# Single edits to an antibody Fv against a bacterial Imm33 domain protein

The starting design was an antibody Fv modelled against a bacterial immunity protein Imm33 domain-containing protein, which it met with all three heavy-chain CDRs and CDR-L1.

Target: MNKKFKLSADEIGPVATGFGSCFASDHITVEGRKVGFMYREAPDNELDSGWRFLSGLETQEYLDNPDHLSIYDVNTIANYDASIAKHLTASVGSAFAKAENGEFIEEAAPSDPDA

Starting design: VH: EVQLVESGGGLVQPGGSLRLSCAASGFIIRYFGMNWVRQAPGKGLEWVGEIERVLINPTTHYAESVKGRFTISRDDSKNSLYLQMNSLKTEDTAVYYCARDPDFLRFRRRKKPFAPPWGQGTTVTVSS VL: DIVMTQTPLSLSVTPGQPASISCKSSQSLLPDSGLTRLNWVLQKPGQSPQRLIYEVSNRYSGVPDRFSGSGSGTDFTLKISRVEAEDVGVYYCMQTKSLYTFGQGTKLEIK

Structure prediction before any mutation:
């Protein structure tokens, strides 16, 4: 992976520690966009918080490329956008979309229509 | 159950306008790309256009044959998709279907999915 | 636009015999770093279309294993190992790499 992250390791401080790992798109960590959509699905493993973070601007073609998604500590994503921190205790099945005023508003989560 | 239901078809004269609706149930429409596909009598399937799955400011795309005349929109509060058809021509005569794209992040979920739904279709006839 | 060309346009098959449908794209559907967006769609008489196969070779749930897809690049094939009466209808290949385009359709009938 030859990604050039917007924040270096030196720039990552404790904002929301202890939540485990998550997925986030390169829109956030490489392009430096704020989180526009966050949702919590069933964890893949013991370390996975279940949180998934997107800018909300990703196309389906972009997301279908697995190289555009990576695993991070939740704290890392909180350094890119601290506004996620107060929502991180929401249960599995929660989703939040960022409104124009920068506040996250809860909405029905994307569900597997085949479940 | 997952379902799409089209409505709003009818008989219209050339140059007229018509608005089609597609009501979705069993899933949240804003999380999926949505398409309009049409089928002229005795002919094959023809893609009309899409509204892409982008959570913020989704864009629309159209087949060249309808560009500038047709507009796709979505009302998330009604869980519905729309096709506004203006300047209708006789060659627009068809059954119009709405169809959902596959699941949002299906590449991470390697189980056998059900096929994305299509509606039953609504018939548009453009005739003098 | 990516043009999809199907052959044959019509098939008449004795029940229990195999059927094969070819689909060729005007441009490669090989992924840069993603998925090959080639699908097969069936429209049974008097019904709406339904997807059968996605990503060249994967069957949707409920699709019998007598249906199989194969191919790469520009050349794709749908095979039905043993045709049954319920398989009659029009089969379309469909690419979704760049917008959507359908092949002309292949009408499958029972002899």
């Amino acid at each position: 992976m030859n990604k050039k992250f917007k924040l270096s390791a030196d720039e990552i401080g404790p904002v929301a520690t202890g939540f485990g790992s998550c997925f986030a798109s390169d829109h956030i960590t490489v392009e430096g966009r704020k989180v526009g959509f966050m949702y919590r699905e069933a964890p893949d493993n013991e370390l996975d918080s279940g949180w998934r973070f997107l800018s909300g601007l990703e196309t389906q073609e972009y997301l279908d490329n697995p190289d555009h998604l990576s695993i991070y500590d939740v704290n890392t994503i909180a350094n890119y956008d601290a506004s996620i921190a107060k929502h991180l205790t929401a249960s599995v099945g929660s989703a939040f979309a960022k409104a124009e005023n920068g506040e996250f508003i809860e909405e029905a989560a994307p569900s597997d229509p085949d479940a | 159950e997952v379902q799409l239901v089209e409505s709003g078809g009818g008989l219209v004269q050339p140059g007229g306008s018509l608005r089609l609706s597609c009501a979705a149930s069993g899933f949240i429409i804003r999380y999926f790309g949505m398409n309009w596909v049409r089928q002229a009598p005795g002919k094959g399937l023809e893609w009309v256009g899409e509204i892409e799955r982008v959570l913020i400011n989704p864009t629309t795309h159209y087949a060249e044959s309808v560009k500038g005349r047709f507009t796709i929109s979505r009302d998330d509060s009604k869980n519905s998709l729309y096709l506004q058809m203006n300047s209708l021509k006789t060659e627009d005569t068809a059954v119009y279907y709405c169809a959902r794209d596959p699941d949002f992040l299906r590449f991470r979920r390697r189980k056998k999915p059900f096929a994305p739904p299509w509606g039953q279709g609504t018939t548009v006839t453009v005739s003098s | 636009d990516i043009v999809m060309t199907q052959t044959p346009l019509s098939l008449s098959v004795t029940p229990g015999q195999p059927a094969s449908i070819s689909c060729k794209s005007s441009q490669s559907l090989l992924p840069d770093s993603g998925l090959t967006r080639l699908n097969w769609v069936l429209q049974k008489p008097g019904q709406s279309p339904q997807r059968l196969i996605y990503e060249v070779s994967n069957r949707y749930s409920g699709v019998p294993d007598r249906f199989s897809g194969s191919g790469s690049g520009t050349d794709f094939t749908l095979k039905i190992s043993r045709v049954e009466a319920e398989d009659v209808g029009v089969y379309y290949c469909m690419q979704t790499k760049s917008l959507y385009t359908f092949g002309q359709g292949t009408k499958l009938e029972i002899k």

Binder residues carry the prefix H: or L: and are numbered sequentially along each chain, not by an antibody scheme; target residues have no prefix. CDR-H1 lay along the loop from Glu107 to Pro113, and CDR-H2 followed Gly56 to Gln60. CDR-H3 reached Tyr39, Glu41, Asp44, Leu69 and Asp114, while CDR-L1 met Asp64 and Asn65.

Every structure and binding outcome here was computed, not measured. Each step edited the baseline, meaning the best design up to that point.

## Step 1: L:R37Y

Tyrosine replaced L:Arg37 of CDR-L1, which formed a salt bridge with the helical residue Asp64. The variant was predicted to be a far looser binder than the baseline. It could not be placed reliably on the target, probably because a neutral ring cannot supply the charge that paired with the carboxylate.

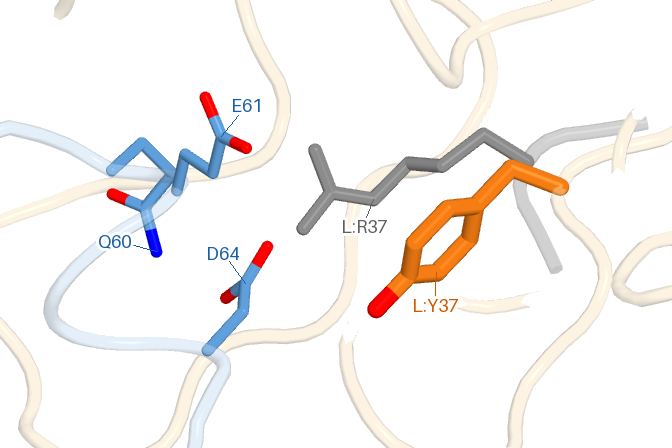
L:R37Y laid onto the baseline pose near Gln60, Glu61 and Asp64, with the old side chain gray, the new one orange and target residues blue. Dashes in these pictures mark polar contacts in a single prediction; the text counts only contacts that most of the models share.

## Step 2: H:V54G

H:Val54 of CDR-H2, resting against Leu57 and Thr59, became glycine. The edit greatly hindered predicted binding. Glycine only grazed Leu57, the pose shifted, and the backbone hydrogen bond from H:Leu55 to Gly56 was among the contacts lost. New contacts, including an H:Arg109 salt bridge to Asp64, apparently could not offset poorer packing and a more flexible loop.

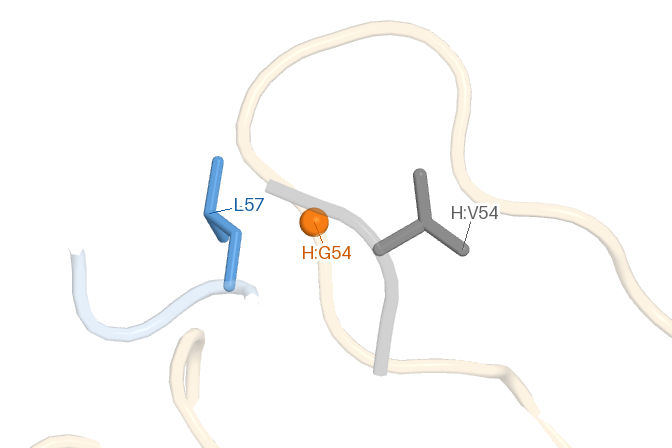
H:V54G beside Leu57, with the old binder laid onto the new pose.

## Step 3: H:F104Q

H:Phe104 of CDR-H3, in marginal contact with Gln60, was changed to glutamine. In computed binding, this fell far behind the baseline. Yet the glutamine lay against Pro110 and Ser111 and hydrogen-bonded to the Ser111 backbone. These added contacts do not explain the loss, although the ring's hydrophobic bulk may have mattered.

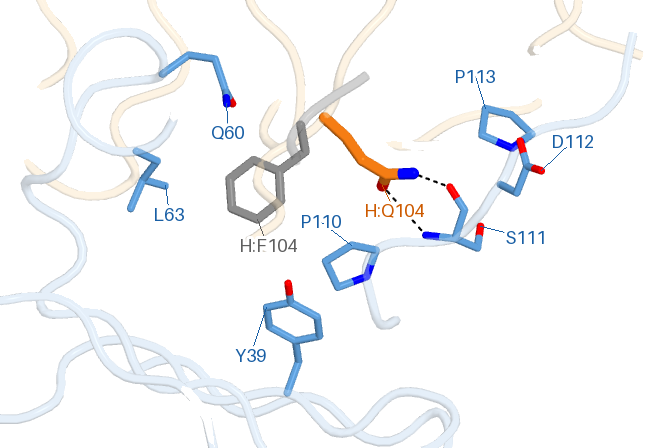
H:F104Q with Tyr39, Gln60, Leu63 and the stretch from Pro110 to Pro113.

## Step 4: H:L55Q

Glutamine replaced H:Leu55 of CDR-H2, which packed against Phe37 and Gly56 and shared a backbone hydrogen bond with the latter. The prediction was strongly unfavorable. No dependable pose emerged, suggesting that a polar amide was a poor partner for the Phe37 ring.

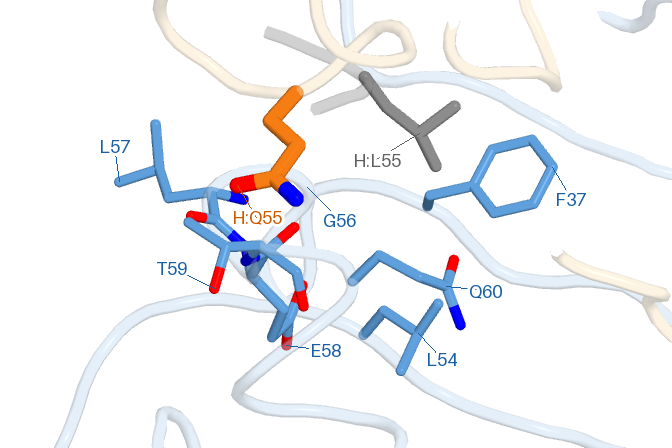
H:L55Q laid onto the baseline pose near Phe37, Leu54 and Gly56.

## Step 5: H:F114R

H:Phe114 of CDR-H3, which touched the target's Asp114 and hydrogen-bonded to it through its own backbone, became arginine. Modelled engagement of the target strengthened, and the variant became the baseline. Arginine kept both interactions, and L:Leu35 gained contact with Asp64. No salt bridge appeared at the edited position, but a positive charge plausibly suited the acidic end of the target chain.

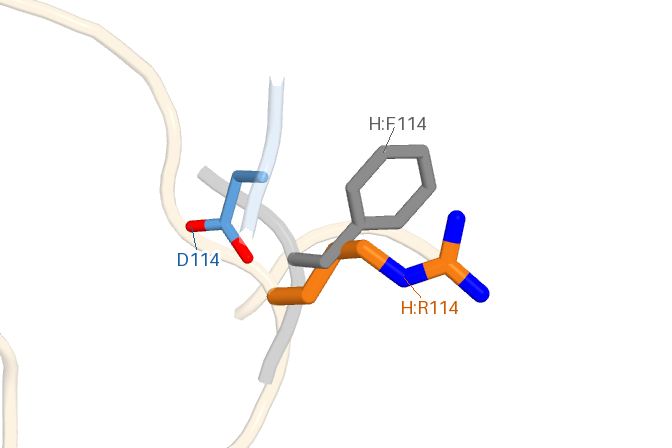
H:F114R beside the target's Asp114.

## Step 6: H:Y31T

Threonine replaced H:Tyr31 of CDR-H1, which nestled against Phe37, Ala109 and Pro110 and hydrogen-bonded to Glu107 and the Ala108 backbone. The variant's predicted binding substantially underperformed the baseline. Its placement was uncertain; threonine retains a hydroxyl but was probably too short to reach the same partners.

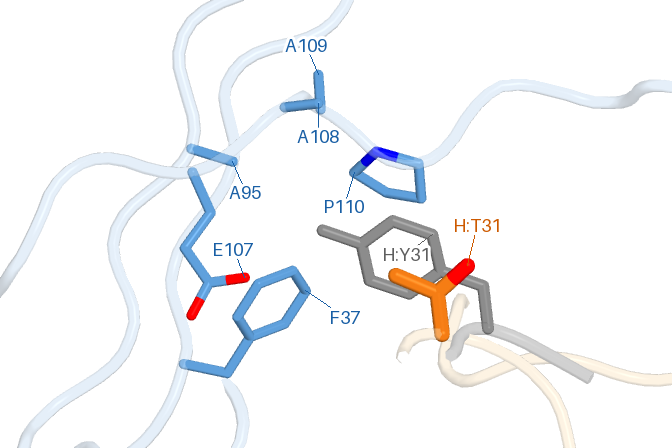
H:Y31T with Phe37 and the stretch from Glu107 to Pro110.

## Step 7: H:Y31A

The same tyrosine, spanning Phe37 and the Glu107 loop, was next changed to alanine. The result was a far weaker binder than the baseline in the prediction. No convincing complex formed, consistent with the removal of both ring packing and side-chain hydrogen bonding.

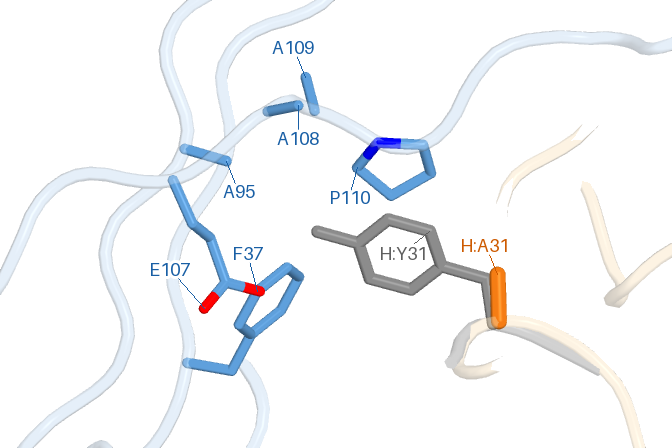
H:Y31A laid onto the baseline pose near Phe37, Glu107 and Pro110.

## Step 8: H:Y31W

Tryptophan was then tried in place of H:Tyr31 against Phe37, Ala109 and Pro110. This severely impaired computed binding. The pose was again unresolved, so aromatic character alone seemed insufficient: the indole is larger and lacks tyrosine's hydroxyl.

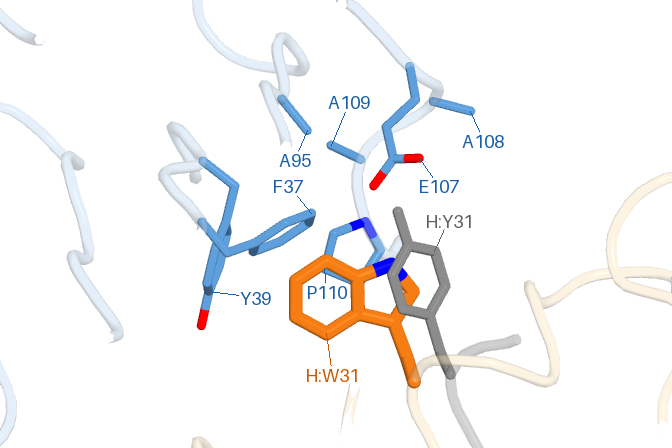
H:Y31W with Phe37, Tyr39, Glu107 and Pro110.

## Step 9: H:L105K

H:Leu105 of CDR-H3, which in this baseline only brushed Tyr39 and Gln60, became lysine. For predicted binding, this was a large setback. Lysine found no stable partner, although H:Phe27 gained contact with Pro113 and H:Arg100 a salt bridge with Asp114. The contacts leave the loss unexplained; one possibility is the cost of an unpaired charge near the interface.

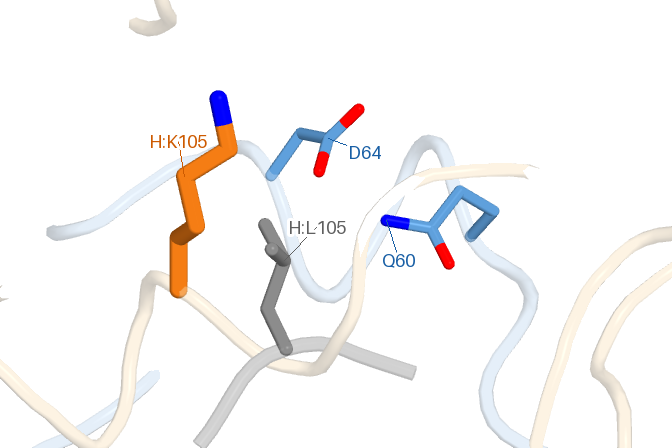
H:L105K with Gln60 and Asp64.

## Step 10: H:I56T

Threonine replaced H:Ile56 of CDR-H2, which lay against Gly36, Gly56 and Leu57 and made a backbone hydrogen bond with Gly56. The edit was computed to be highly detrimental, and the binding geometry became uncertain. Since threonine preserves beta branching, the smaller size and added polarity were the likelier causes.

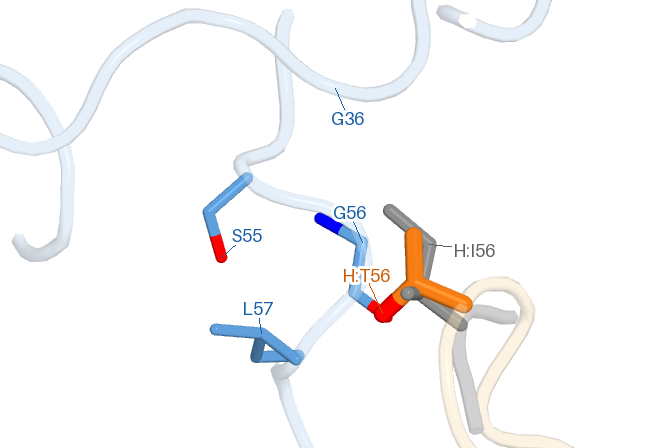
H:I56T laid onto the baseline pose near Gly36, Gly56 and Leu57.

## Step 11: H:R100G

H:Arg100 of CDR-H3, which leaned on Pro113, was changed to glycine. Predicted engagement waned sharply, and no reliable pose was found. The edit removed both packing and a positive charge near the acidic tail, and may also have loosened the base of the loop.

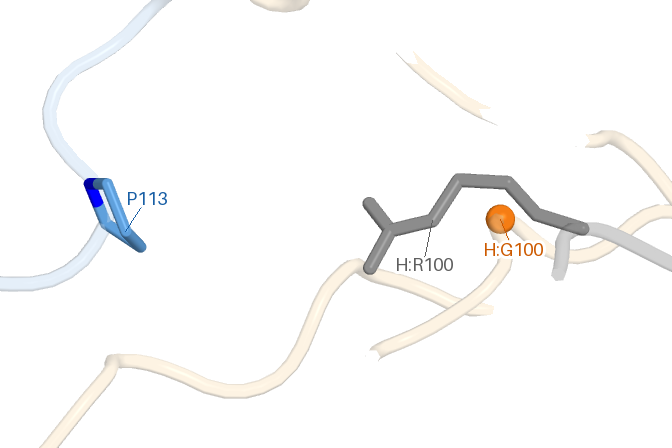
H:R100G beside Pro113.

## Step 12: H:Y31D

Aspartate replaced H:Tyr31, the partner of Phe37 and of Glu107 to Pro110. Modelled binding fell far short of the baseline. The variant had no well-defined placement; besides losing the ring, it probably brought a repelling charge toward Glu107.

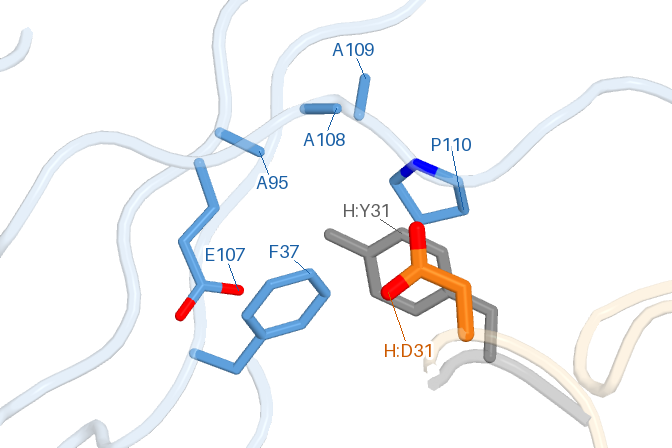
H:Y31D with Phe37, Glu107, Ala109 and Pro110.

## Step 13: H:L55M

H:Leu55, seated against Phe37 and Gly56, became methionine. The variant was expected to bind far more loosely than the baseline. Methionine nevertheless kept the same partners and the backbone hydrogen bond, while L:Ser33 lost its packing against Asn65. This hardly accounts for so large a drop, but together with H:L55Q it suggests that leucine's branched shape mattered as well as its hydrophobicity.

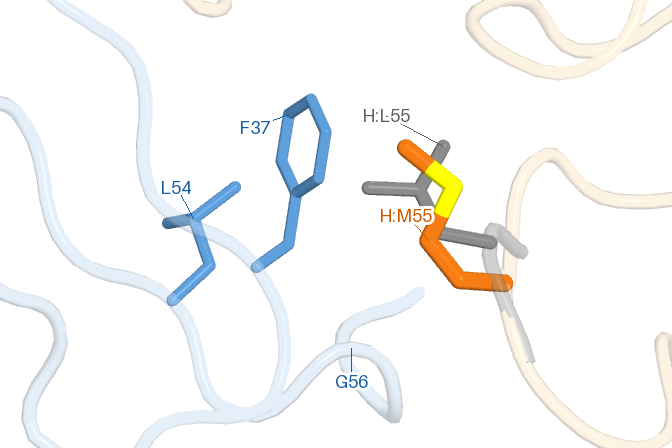
H:L55M with Phe37, Leu54 and Gly56.

## Step 14: H:R30W

Tryptophan replaced H:Arg30 of CDR-H1, the salt-bridge partner of Glu107. The edit did great harm to predicted binding. The complex could not be modelled with confidence, plausibly because a bulky neutral ring had displaced a charge pair.

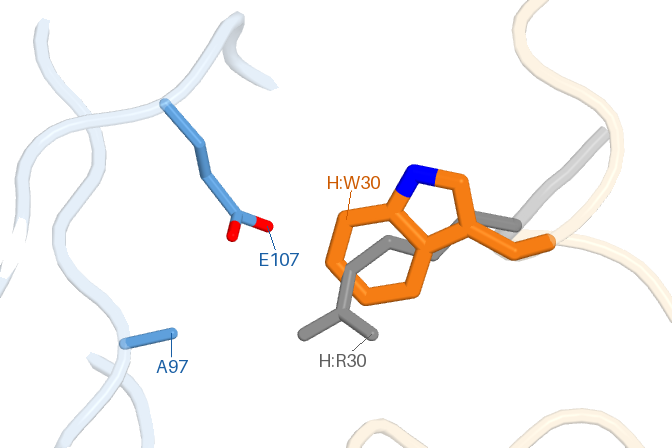
H:R30W laid onto the baseline pose near Ala97 and Glu107.

## Step 15: H:D103G

H:Asp103 of CDR-H3, which sat close to Asp112 and Asp114, became glycine. In computed binding this was an improvement, and it was carried forward with H:F114R.

Glycine made only a glancing contact with Gln60. Elsewhere, H:Phe27 met Pro113, H:Arg100 formed a salt bridge with Asp114, and the backbone hydrogen bond from H:Arg114 moved to the backbone of Asp114. The same rearrangements had accompanied the unfavorable H:L105K, so relief of charge repulsion was the more likely source of the gain.

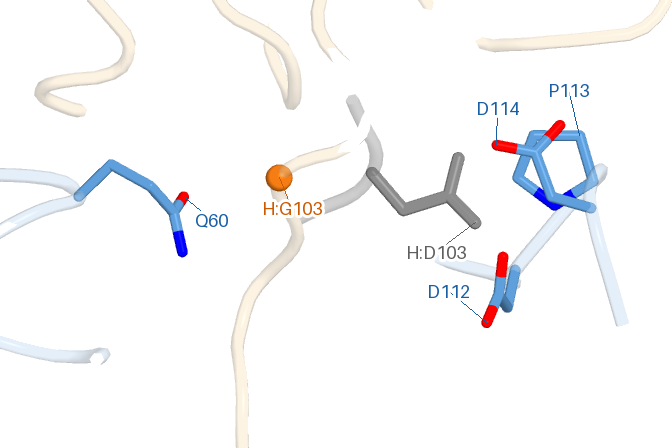
H:D103G with Gln60, Asp112, Pro113 and Asp114.

## Step 16: H:R53F

Phenylalanine replaced H:Arg53 of CDR-H2, which hydrogen-bonded to Gln60 and the Glu58 backbone. The edit was predicted to be beneficial and joined the baseline.

The ring settled against the helical residues Gln60 and Leu63. H:Phe104 exchanged its contacts with Ser111 and Asp112 for Tyr39 and Leu63, and H:Leu105 reached Ser111. A hydrophobic cluster around Leu63 appeared to be worth more than the hydrogen bonds given up.

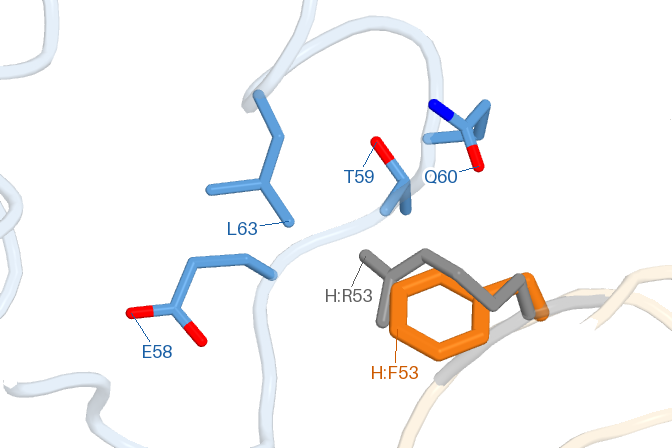
H:R53F with Glu58, Thr59, Gln60 and Leu63.

## Step 17: L:P31N

L:Pro31 of CDR-L1, which rested on Glu61, became asparagine. Modelled engagement remained about the same, and the baseline kept its proline. Asparagine hydrogen-bonded to Glu61, and H:Arg108 no longer sat close to the like-charged Arg52. The polar contact presumably offered about as much as the packing it replaced.

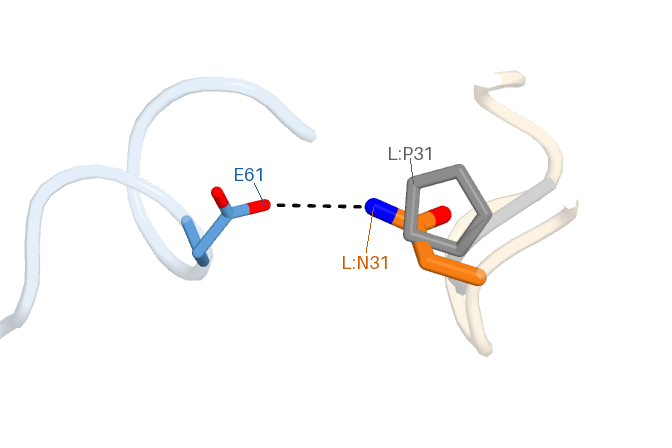
L:P31N beside Glu61.

## Final design: H:R53F+H:D103G+H:F114R

The best design combined these three edits. It had a confidently modelled interface and was predicted to bind far better than the start.

Final design: VH: EVQLVESGGGLVQPGGSLRLSCAASGFIIRYFGMNWVRQAPGKGLEWVGEIEFVLINPTTHYAESVKGRFTISRDDSKNSLYLQMNSLKTEDTAVYYCARDPGFLRFRRRKKPRAPPWGQGTTVTVSS VL: DIVMTQTPLSLSVTPGQPASISCKSSQSLLPDSGLTRLNWVLQKPGQSPQRLIYEVSNRYSGVPDRFSGSGSGTDFTLKISRVEAEDVGVYYCMQTKSLYTFGQGTKLEIK

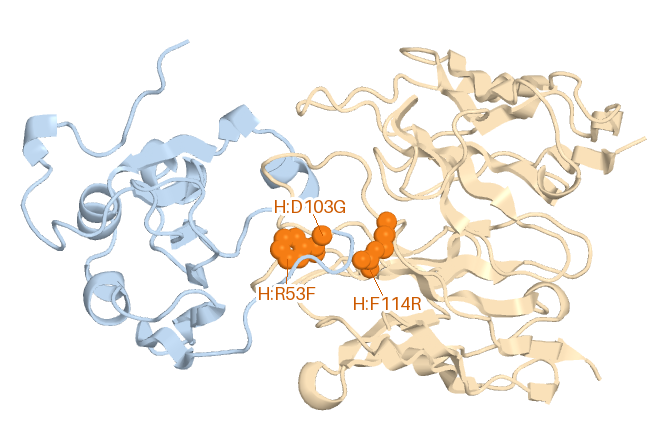
The final complex, with the target pale blue, the binder pale orange and the side chains that differ from the start as orange spheres.

## What the predictions favor

The predictions favored tyrosine at H:31, where ring packing and hydrogen bonding linked Phe37 to the Glu107 loop; smaller, acidic and larger aromatic replacements all fared poorly. Along Gly56 to Thr59 they favored the branched hydrophobic run of H:Val54, H:Leu55 and H:Ile56, and even methionine could not stand in for the leucine. Around Tyr39 and Leu63, the preferred side chains were the nonpolar H:Phe53, H:Phe104 and H:Leu105.

The acidic parts of the site were best matched by arginine: H:Arg30 at Glu107, L:Arg37 at Glu61 and Asp64, and H:Arg100 and H:Arg114 at Asp114. Glycine was preferred to aspartate at H:103, whereas L:31 accepted either proline or asparagine. On this computed evidence, a binder should avoid negative charge near Asp112 and Asp114, polar or truncated side chains at the hydrophobic positions, and neutral replacements for the arginines facing acidic residues.